A tyrosine in a loop, just ahead of a pair of closely spaced cysteines, marks one edge of the site on this target, a thiol-disulfide isomerase and thioredoxin from Aeropyrum camini. The rest of the site is formed largely by neighbouring loops and a short helix, and the binder is a nanobody. All structures and binding outcomes here are computed predictions, with no laboratory measurement behind them.

The target sequence is: MDGRMTKIVTAKDVKDVLRELDSSKKVVIDFWSPYCKPCEIIDKILLQLIESGECKDMTIIKVNAVETPEAILTFSVLGLPTLILYEDGKEKARFYGAKDVEEIKEMLKC

The starting nanobody is: EVQLQASGGGLVQAGGSLRLSCAASRSIFRSFLNGWYRQAPGKQRELVASITPGGTTLYPDSVKGRFAISRDNAENTVYLQMNSLKPEDTAVYYCNTLADGSRFFWGQGTQVTVSS

Backbone model:
Amino acid sequence: MDGRMTKIVTAKDVKDVLRELDSSKKVVIDFWSPYCKPCEIIDKILLQLIESGECKDMTIIKVNAVETPEAILTFSVLGLPTLILYEDGKEKARFYGAKDVEEIKEMLKC
Amino acid sequence: EVQLQASGGGLVQAGGSLRLSCAASRSIFRSFLNGWYRQAPGKQRELVASITPGGTTLYPDSVKGRFAISRDNAENTVYLQMNSLKPEDTAVYYCNTLADGSRFFWGQGTQVTVSS
Repeated sequence: MDGRMTKIVTAKDVKDVLRELDSSKKVVIDFWSPYCKPCEIIDKILLQLIESGECKDMTIIKVNAVETPEAILTFSVLGLPTLILYEDGKEKARFYGAKDVEEIKEMLKC
Repeated sequence: EVQLQASGGGLVQAGGSLRLSCAASRSIFRSFLNGWYRQAPGKQRELVASITPGGTTLYPDSVKGRFAISRDNAENTVYLQMNSLKPEDTAVYYCNTLADGSRFFWGQGTQVTVSS
């Protein structure tokens, strides 16, 4: 069994997010909704960075904001898209809005 | 920018009822969460009711069976019917919505005080 380089998880509720924060060293929380066109851009950039190998050894948790209101409150999300970086259970960075690939790489320390 | 105004709060005896309303300055409820939250002094804001675009409702156990959220798209208004009120329900109540697919907006709060 190989170690996972990066995995993508879809949260069904806030408990799924909290569980991953407790069990994974590097977590990126990706708040999105189906009504959010800029979120599509963020999703494509994240996939590009994973496929290129530039971003490794992390868990990406996708959270559908309109279906998980407790997560929005728990993480103080003010809008979409929002990316939040956690390392060792502690928030290290976040940003909101459309970002380009270089901005996301810098945030994620890739 | 969308403005949300929460109203309908006040002083009520335990066991009583209140109906809160939240009116929007424009029609933005068509696609997004219409939720009610509350915050008591010294406590964190908590969810008390939400309704998804598809009509699915969510209530925490502390209010389930007593509170009901509803939405009237023709009047750009979301409601919270609160029944069997308890002193523990005393808080400032806020509404929210996700406007235009990208921004959460919070209404100004309305005070609910439940006396024993």

Residues are numbered sequentially along each chain, without an antibody numbering scheme. At the start, the binder's CDR3 lies along the target's V77 to L80 loop, CDR2 reaches target Y35 and P69, and framework side chains cover target P69 and L73. Each mutant is made from the best design so far, called the working design, and compared with it.

The binder's F32, in CDR1, only grazes target Y35. How does F32V change predicted affinity? It probably leaves it about the same. The valine rests against Y35, and binder L33 picks up target V66, but these added contacts bring no clear benefit. The starting sequence remains the working design.

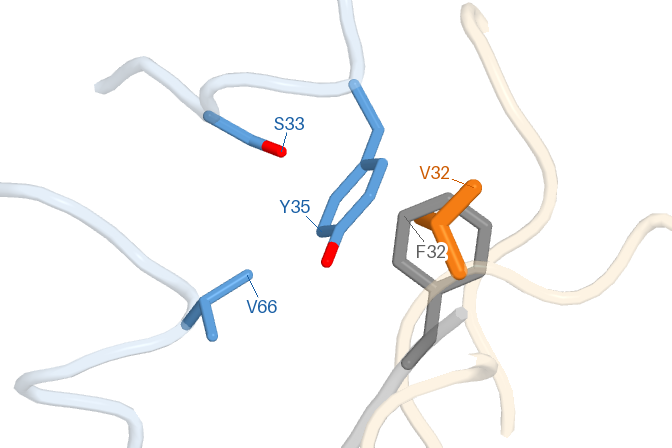
F32V is shown near target S33, Y35 and V66, with the old side chain gray, the new one orange and target residues blue, as in all the close-ups. The close-ups each come from a single predicted structure, whose polar contacts are dashed; the discussion ignores those that don't recur across predictions.

In CDR3, binder L98 sits against target L80. Does L98Y bring about stronger predicted binding? No, modelled binding weakens. The tyrosine cannot be placed with confidence, so its contacts are unknown. A long, rigid ring may fit poorly where two leucines meet, and L98 stays.

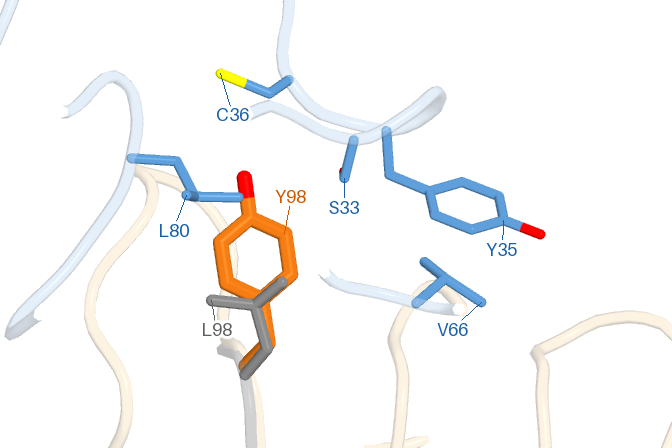
L98Y is shown with target S33, Y35, C36, V66 and L80.

Binder T56, in CDR2, has no consistent contact with the target. Before T56K goes on an order sheet, is it expected to hurt binding? No, it is essentially neutral. The lysine finds no lasting partner either, and binder L47 loses touch with target P69 at no evident cost. Position 56 probably faces mostly solvent, and the change is not kept.

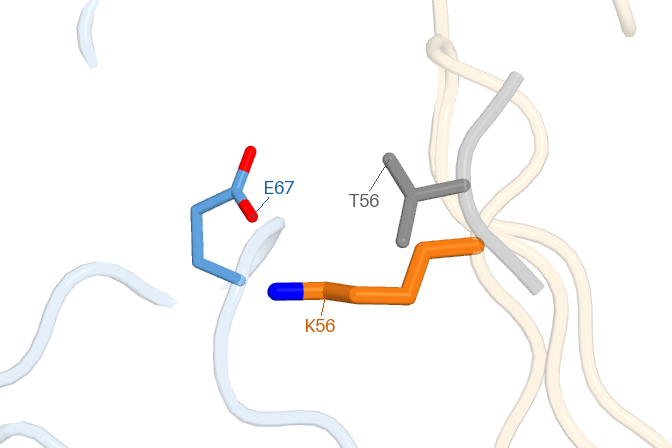
T56K is shown beside target E67.

Binder P53, in CDR2, leans on target Y35, while S102, in CDR3, makes a backbone-to-backbone hydrogen bond with target L80. What does P53I+S102M do to predicted affinity? It probably raises it greatly. I53 still leans on Y35. M102 keeps the backbone bond and lays its side chain against target Y35, C36 and L80, and the backbone of binder G101 gains a hydrogen bond to target Y96. Covering more nonpolar surface is a plausible reason, though the gain cannot be divided between the two changes. Both enter the working design.

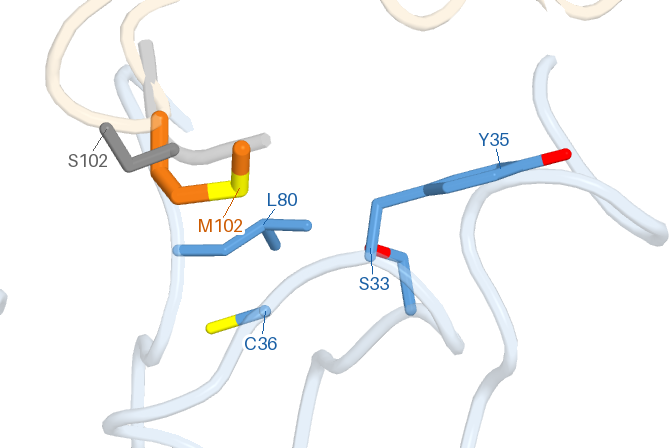
S102M, one change of the pair, is shown with target S33, Y35, C36 and L80.

Binder T52, in CDR2, lightly brushes target Y35 and V66. Is T52V predicted to bind more strongly than the working design? No, binding weakens sharply in the model. Valine settles against V66, so the contacts do not explain the loss. It is shaped much like threonine but lacks the hydroxyl, which may help hold CDR2 in position. T52 is retained.

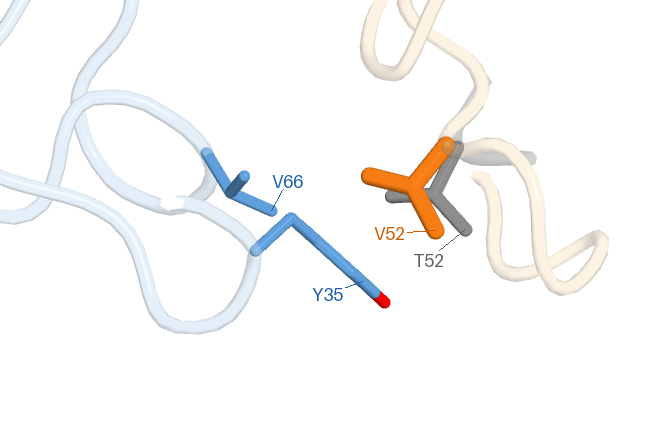
T52V is shown with target Y35 and V66.

Binder G54, in CDR2, scarcely reaches target Y35, and M102 covers target Y35, C36 and L80. Would G54E+M102G harm predicted binding? Yes, it suffers. E54 lies against Y35 and hydrogen bonds to it, and binder L98 rests on L80, but G102 keeps only the backbone bond to L80. Losing the methionine's packing may outweigh the new contacts, although this mutant alone cannot separate the changes. The pair is dropped.

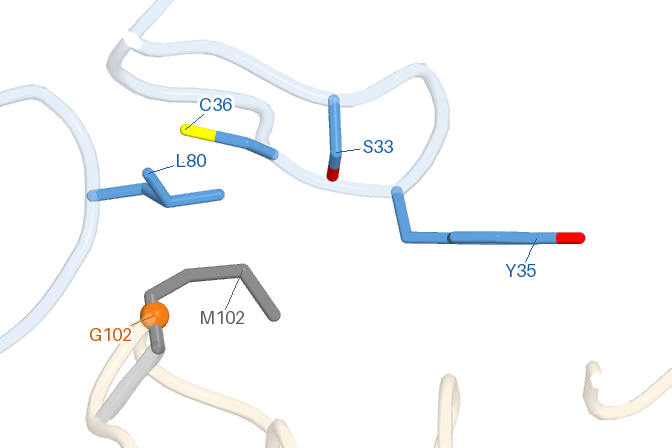
M102G is shown with target S33, Y35, C36 and L80.

Binder L58, in CDR2, rests on target P69, and M102 again starts out against target Y35, C36 and L80. How does L58W+M102I affect modelled affinity? It probably lowers it a great deal. The tryptophan leaves P69 and only skims target E70. The isoleucine keeps C36 and the backbone bond to L80 but gives up the other packing. Binder L98 meets L80, while G101 loses its bond to target Y96. Either change could be responsible, and neither is carried forward.

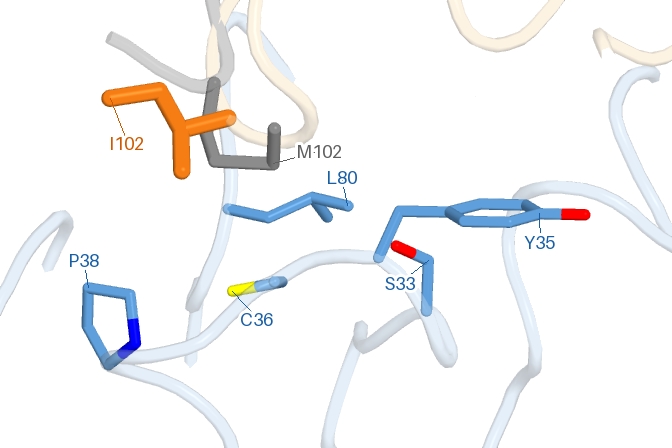
M102I is shown with target S33, Y35, C36, P38 and L80.

In the current working design, binder F32 sits firmly against target Y35. Does F32L strengthen predicted binding? No, it comes out much weaker. Leucine still touches Y35, so no missing contact accounts for the result. The aromatic ring may fit better now that I53 and M102 also surround the tyrosine, which would allow for valine being tolerated in the starting design. F32 stays.

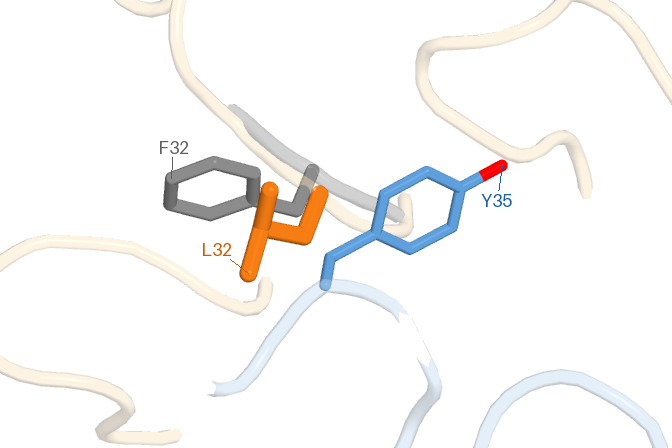
F32L is shown against target Y35.

F32S replaces the same binder ring on target Y35 with a small polar side chain. Is that expected to hurt binding? Yes, predicted binding falls. Serine still reaches Y35, but binder M102 trades target Y35 and C36 for P38, and G101 loses its bond to target Y96. F32 may help organize these neighbours, though it is unclear why serine costs less than leucine. The working design is unchanged.

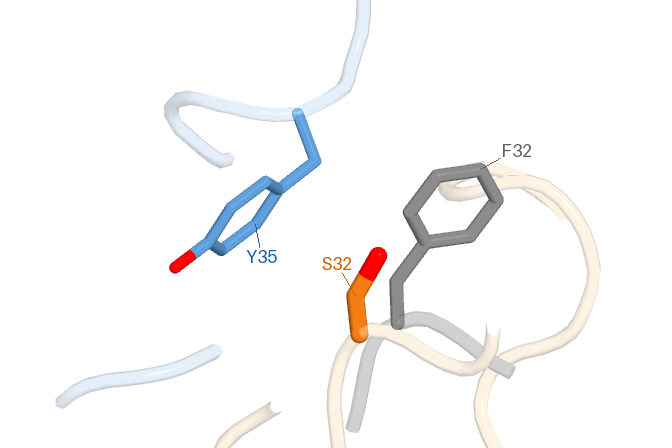
F32S is shown against target Y35.

Binder G54 has no side chain and makes only glancing contact with target Y35. How does G54E alone change predicted affinity? It probably raises it. The glutamate lies against Y35 and hydrogen bonds to it, and binder Y37 gains a hydrogen bond to the backbone of target P69. Glutamate plausibly suits a tyrosine because its methylene groups can meet the ring while its carboxylate accepts a hydrogen bond. This result also points to M102G as the cause of the loss in G54E+M102G. E54 joins the working design.

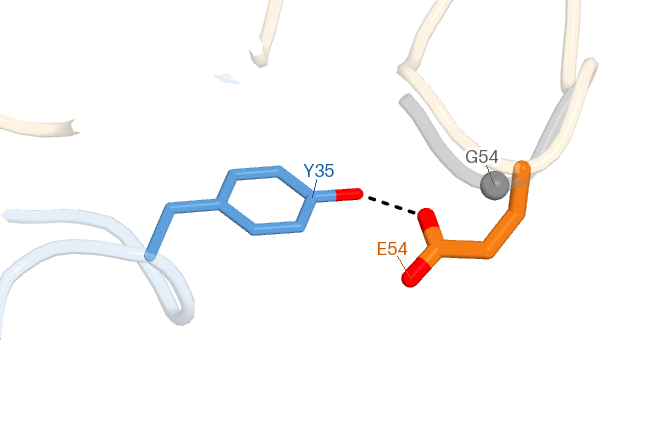
G54E is shown with target Y35.

Binder L98 lies against target L80. Does L98V give stronger modelled binding? No, it gives far weaker binding. Valine has no steady hold on the target. Binder F32 now meets L80, and binder L47 loses a backbone hydrogen bond to target E70. With valine apparently too short and tyrosine possibly too bulky, leucine seems the best fit of those tried, and it is kept.

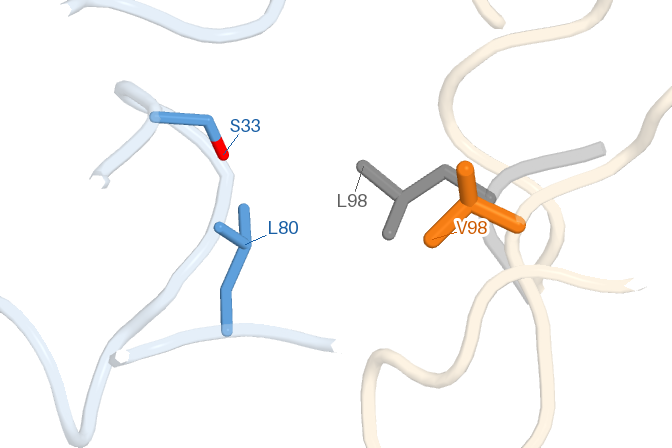
L98V is shown with target S33 and L80.

Binder L58 covers target P69. Before ordering L58F, should we expect it to hurt binding? Yes, the predicted loss is large. Phenylalanine makes no lasting target contact, and binder Y37 loses its bond to the P69 backbone. Tryptophan also came away from P69, which suggests that this spot accommodates leucine more readily than an aromatic ring. L58 stays.

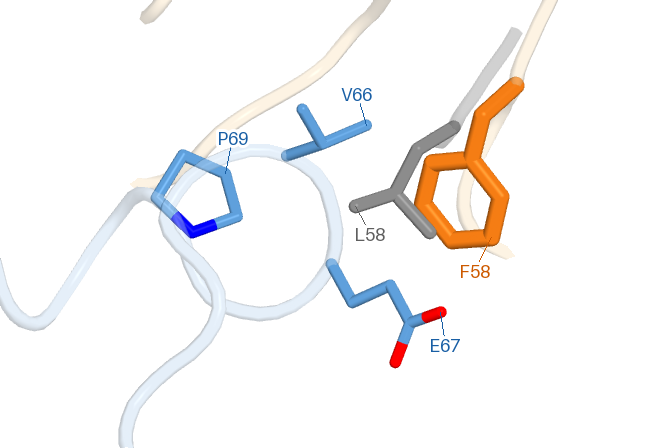
L58F is shown with target V66, E67 and P69.

Binder F104, in CDR3, nestles among target I72, V77, L78, G79 and L80, and its backbone hydrogen bonds to that of L78. What does F104Y do to predicted affinity? It probably increases it. Tyrosine keeps the backbone bond and all the packing except that on V77, and binder Y37 adds contact with target E70. No new hydrogen bond appears for the hydroxyl, so the reason is uncertain; the ring may simply sit a little differently. Y104 enters the working design.

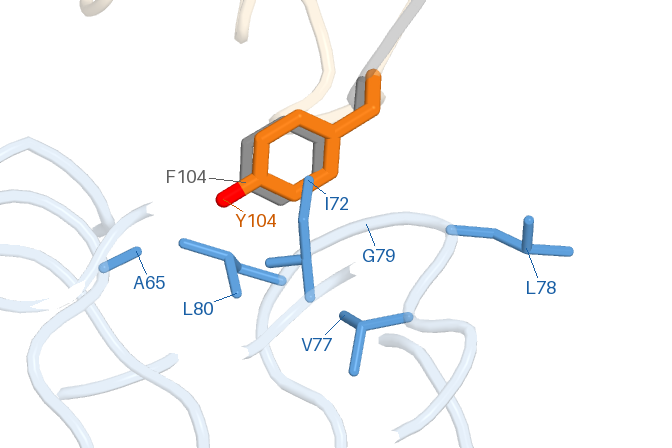
F104Y is shown with target A65, I72, V77, L78, G79 and L80.

Binder E54 both touches target Y35 and hydrogen bonds to it. Does E54Y lead to stronger predicted binding? No, it weakens greatly. The new ring lies on Y35 without the hydrogen bond, and binder L98 loses contact with target L80. Since glutamate outperforms both glycine and tyrosine, its polar interaction probably matters more than bulk. E54 is retained.

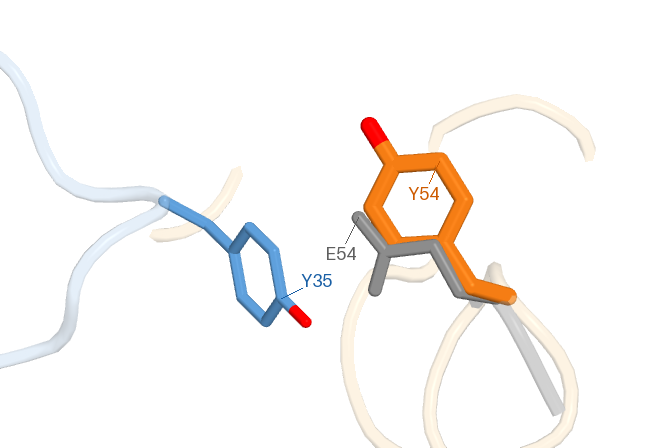
E54Y is shown with target Y35.

Binder M102 spans target Y35, C36 and L80, with a backbone bond to L80. Is M102I, on its own, expected to hurt binding? No, it is essentially neutral. Isoleucine packs against target P38 instead, keeps the bond to L80 and adds a backbone hydrogen bond to target Y96. Position 102 thus seems able to use a sizeable hydrophobic side chain in more than one way. L58W becomes the likelier cause of the loss in L58W+M102I, although the background has changed since. The working design keeps M102.

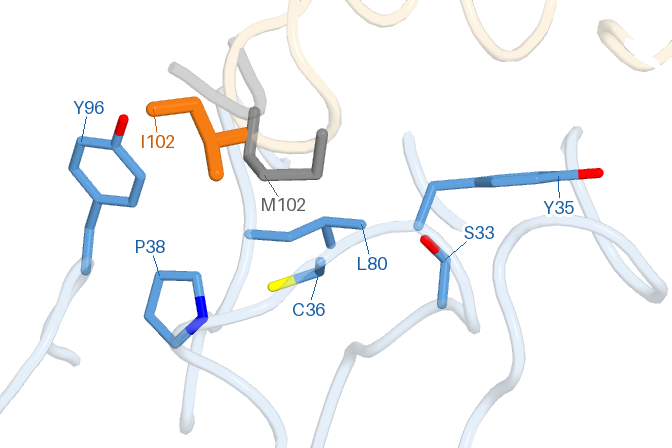
M102I is shown with target S33, Y35, C36, P38, L80 and Y96.

Binder S50, in CDR2, is now only in faint contact with target P69. How does S50I change modelled affinity? It probably lowers it steeply. Isoleucine reaches target I72 and L73, and the whole nanobody shifts. Binder L47 also meets those residues, while binder Y37 moves to target L78 and gives up E70, L73 and its bond to P69. The larger side chain apparently has no room in the original arrangement, and S50 stays.

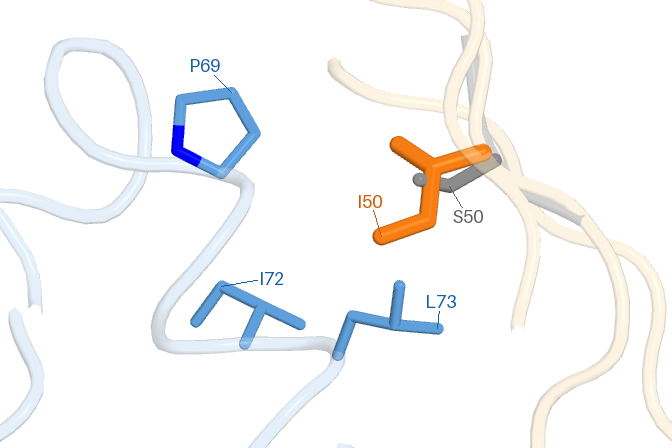
S50I is shown with target P69, I72 and L73, with the old binder laid onto the new pose.

With E54 and Y104 in place, binder T52 sits snugly against target Y35 and V66. Does T52V bring about stronger predicted binding in this setting? No, it is again far weaker. Valine keeps both contacts, so they offer no explanation. The same loss in two backgrounds supports a role for the threonine hydroxyl, perhaps within the binder itself, and T52 is kept.

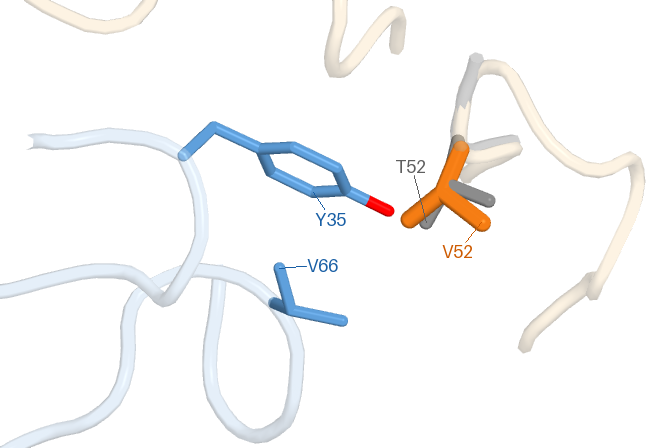
T52V is shown in the later design with target Y35 and V66.

The best design overall carries P53I+G54E+S102M+F104Y. It is predicted to bind far better than the starting nanobody, and its interface is modelled with confidence.

Its sequence is: EVQLQASGGGLVQAGGSLRLSCAASRSIFRSFLNGWYRQAPGKQRELVASITIEGTTLYPDSVKGRFAISRDNAENTVYLQMNSLKPEDTAVYYCNTLADGMRYFWGQGTQVTVSS

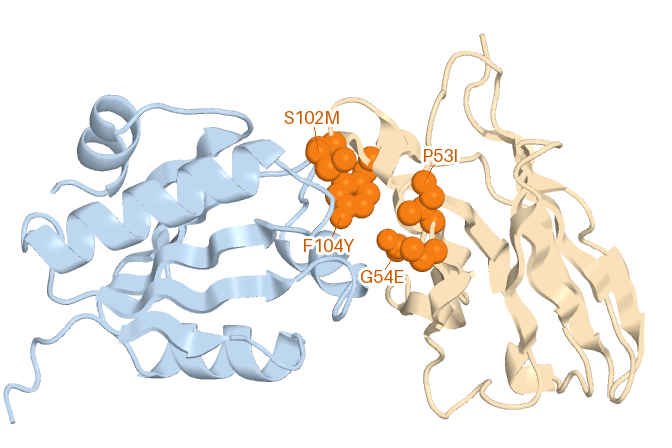
The final complex is shown with the target pale blue, the binder pale orange and the side chains that differ from the start as orange spheres.

The predictions favor a binder that surrounds target Y35, using an aromatic F32, a threonine at 52, a nonpolar I53 and a hydrogen-bonding glutamate at 54. Along the target's L78 to L80 loop, they favor backbone hydrogen bonds from binder positions 102 and 104, with methionine or isoleucine at 102, tyrosine over phenylalanine at 104, and leucine at 98 against L80. On the target helix, they favor binder L58 on P69 and a small residue at 50, leaving the framework's Y37, R45, L47 and W106 to cover P69, E70 and L73. In the matured interface, the changes to avoid are leucine or serine at 32, isoleucine at 50, valine at 52, tyrosine at 54, aromatic rings at 58, valine or tyrosine at 98, and glycine at 102.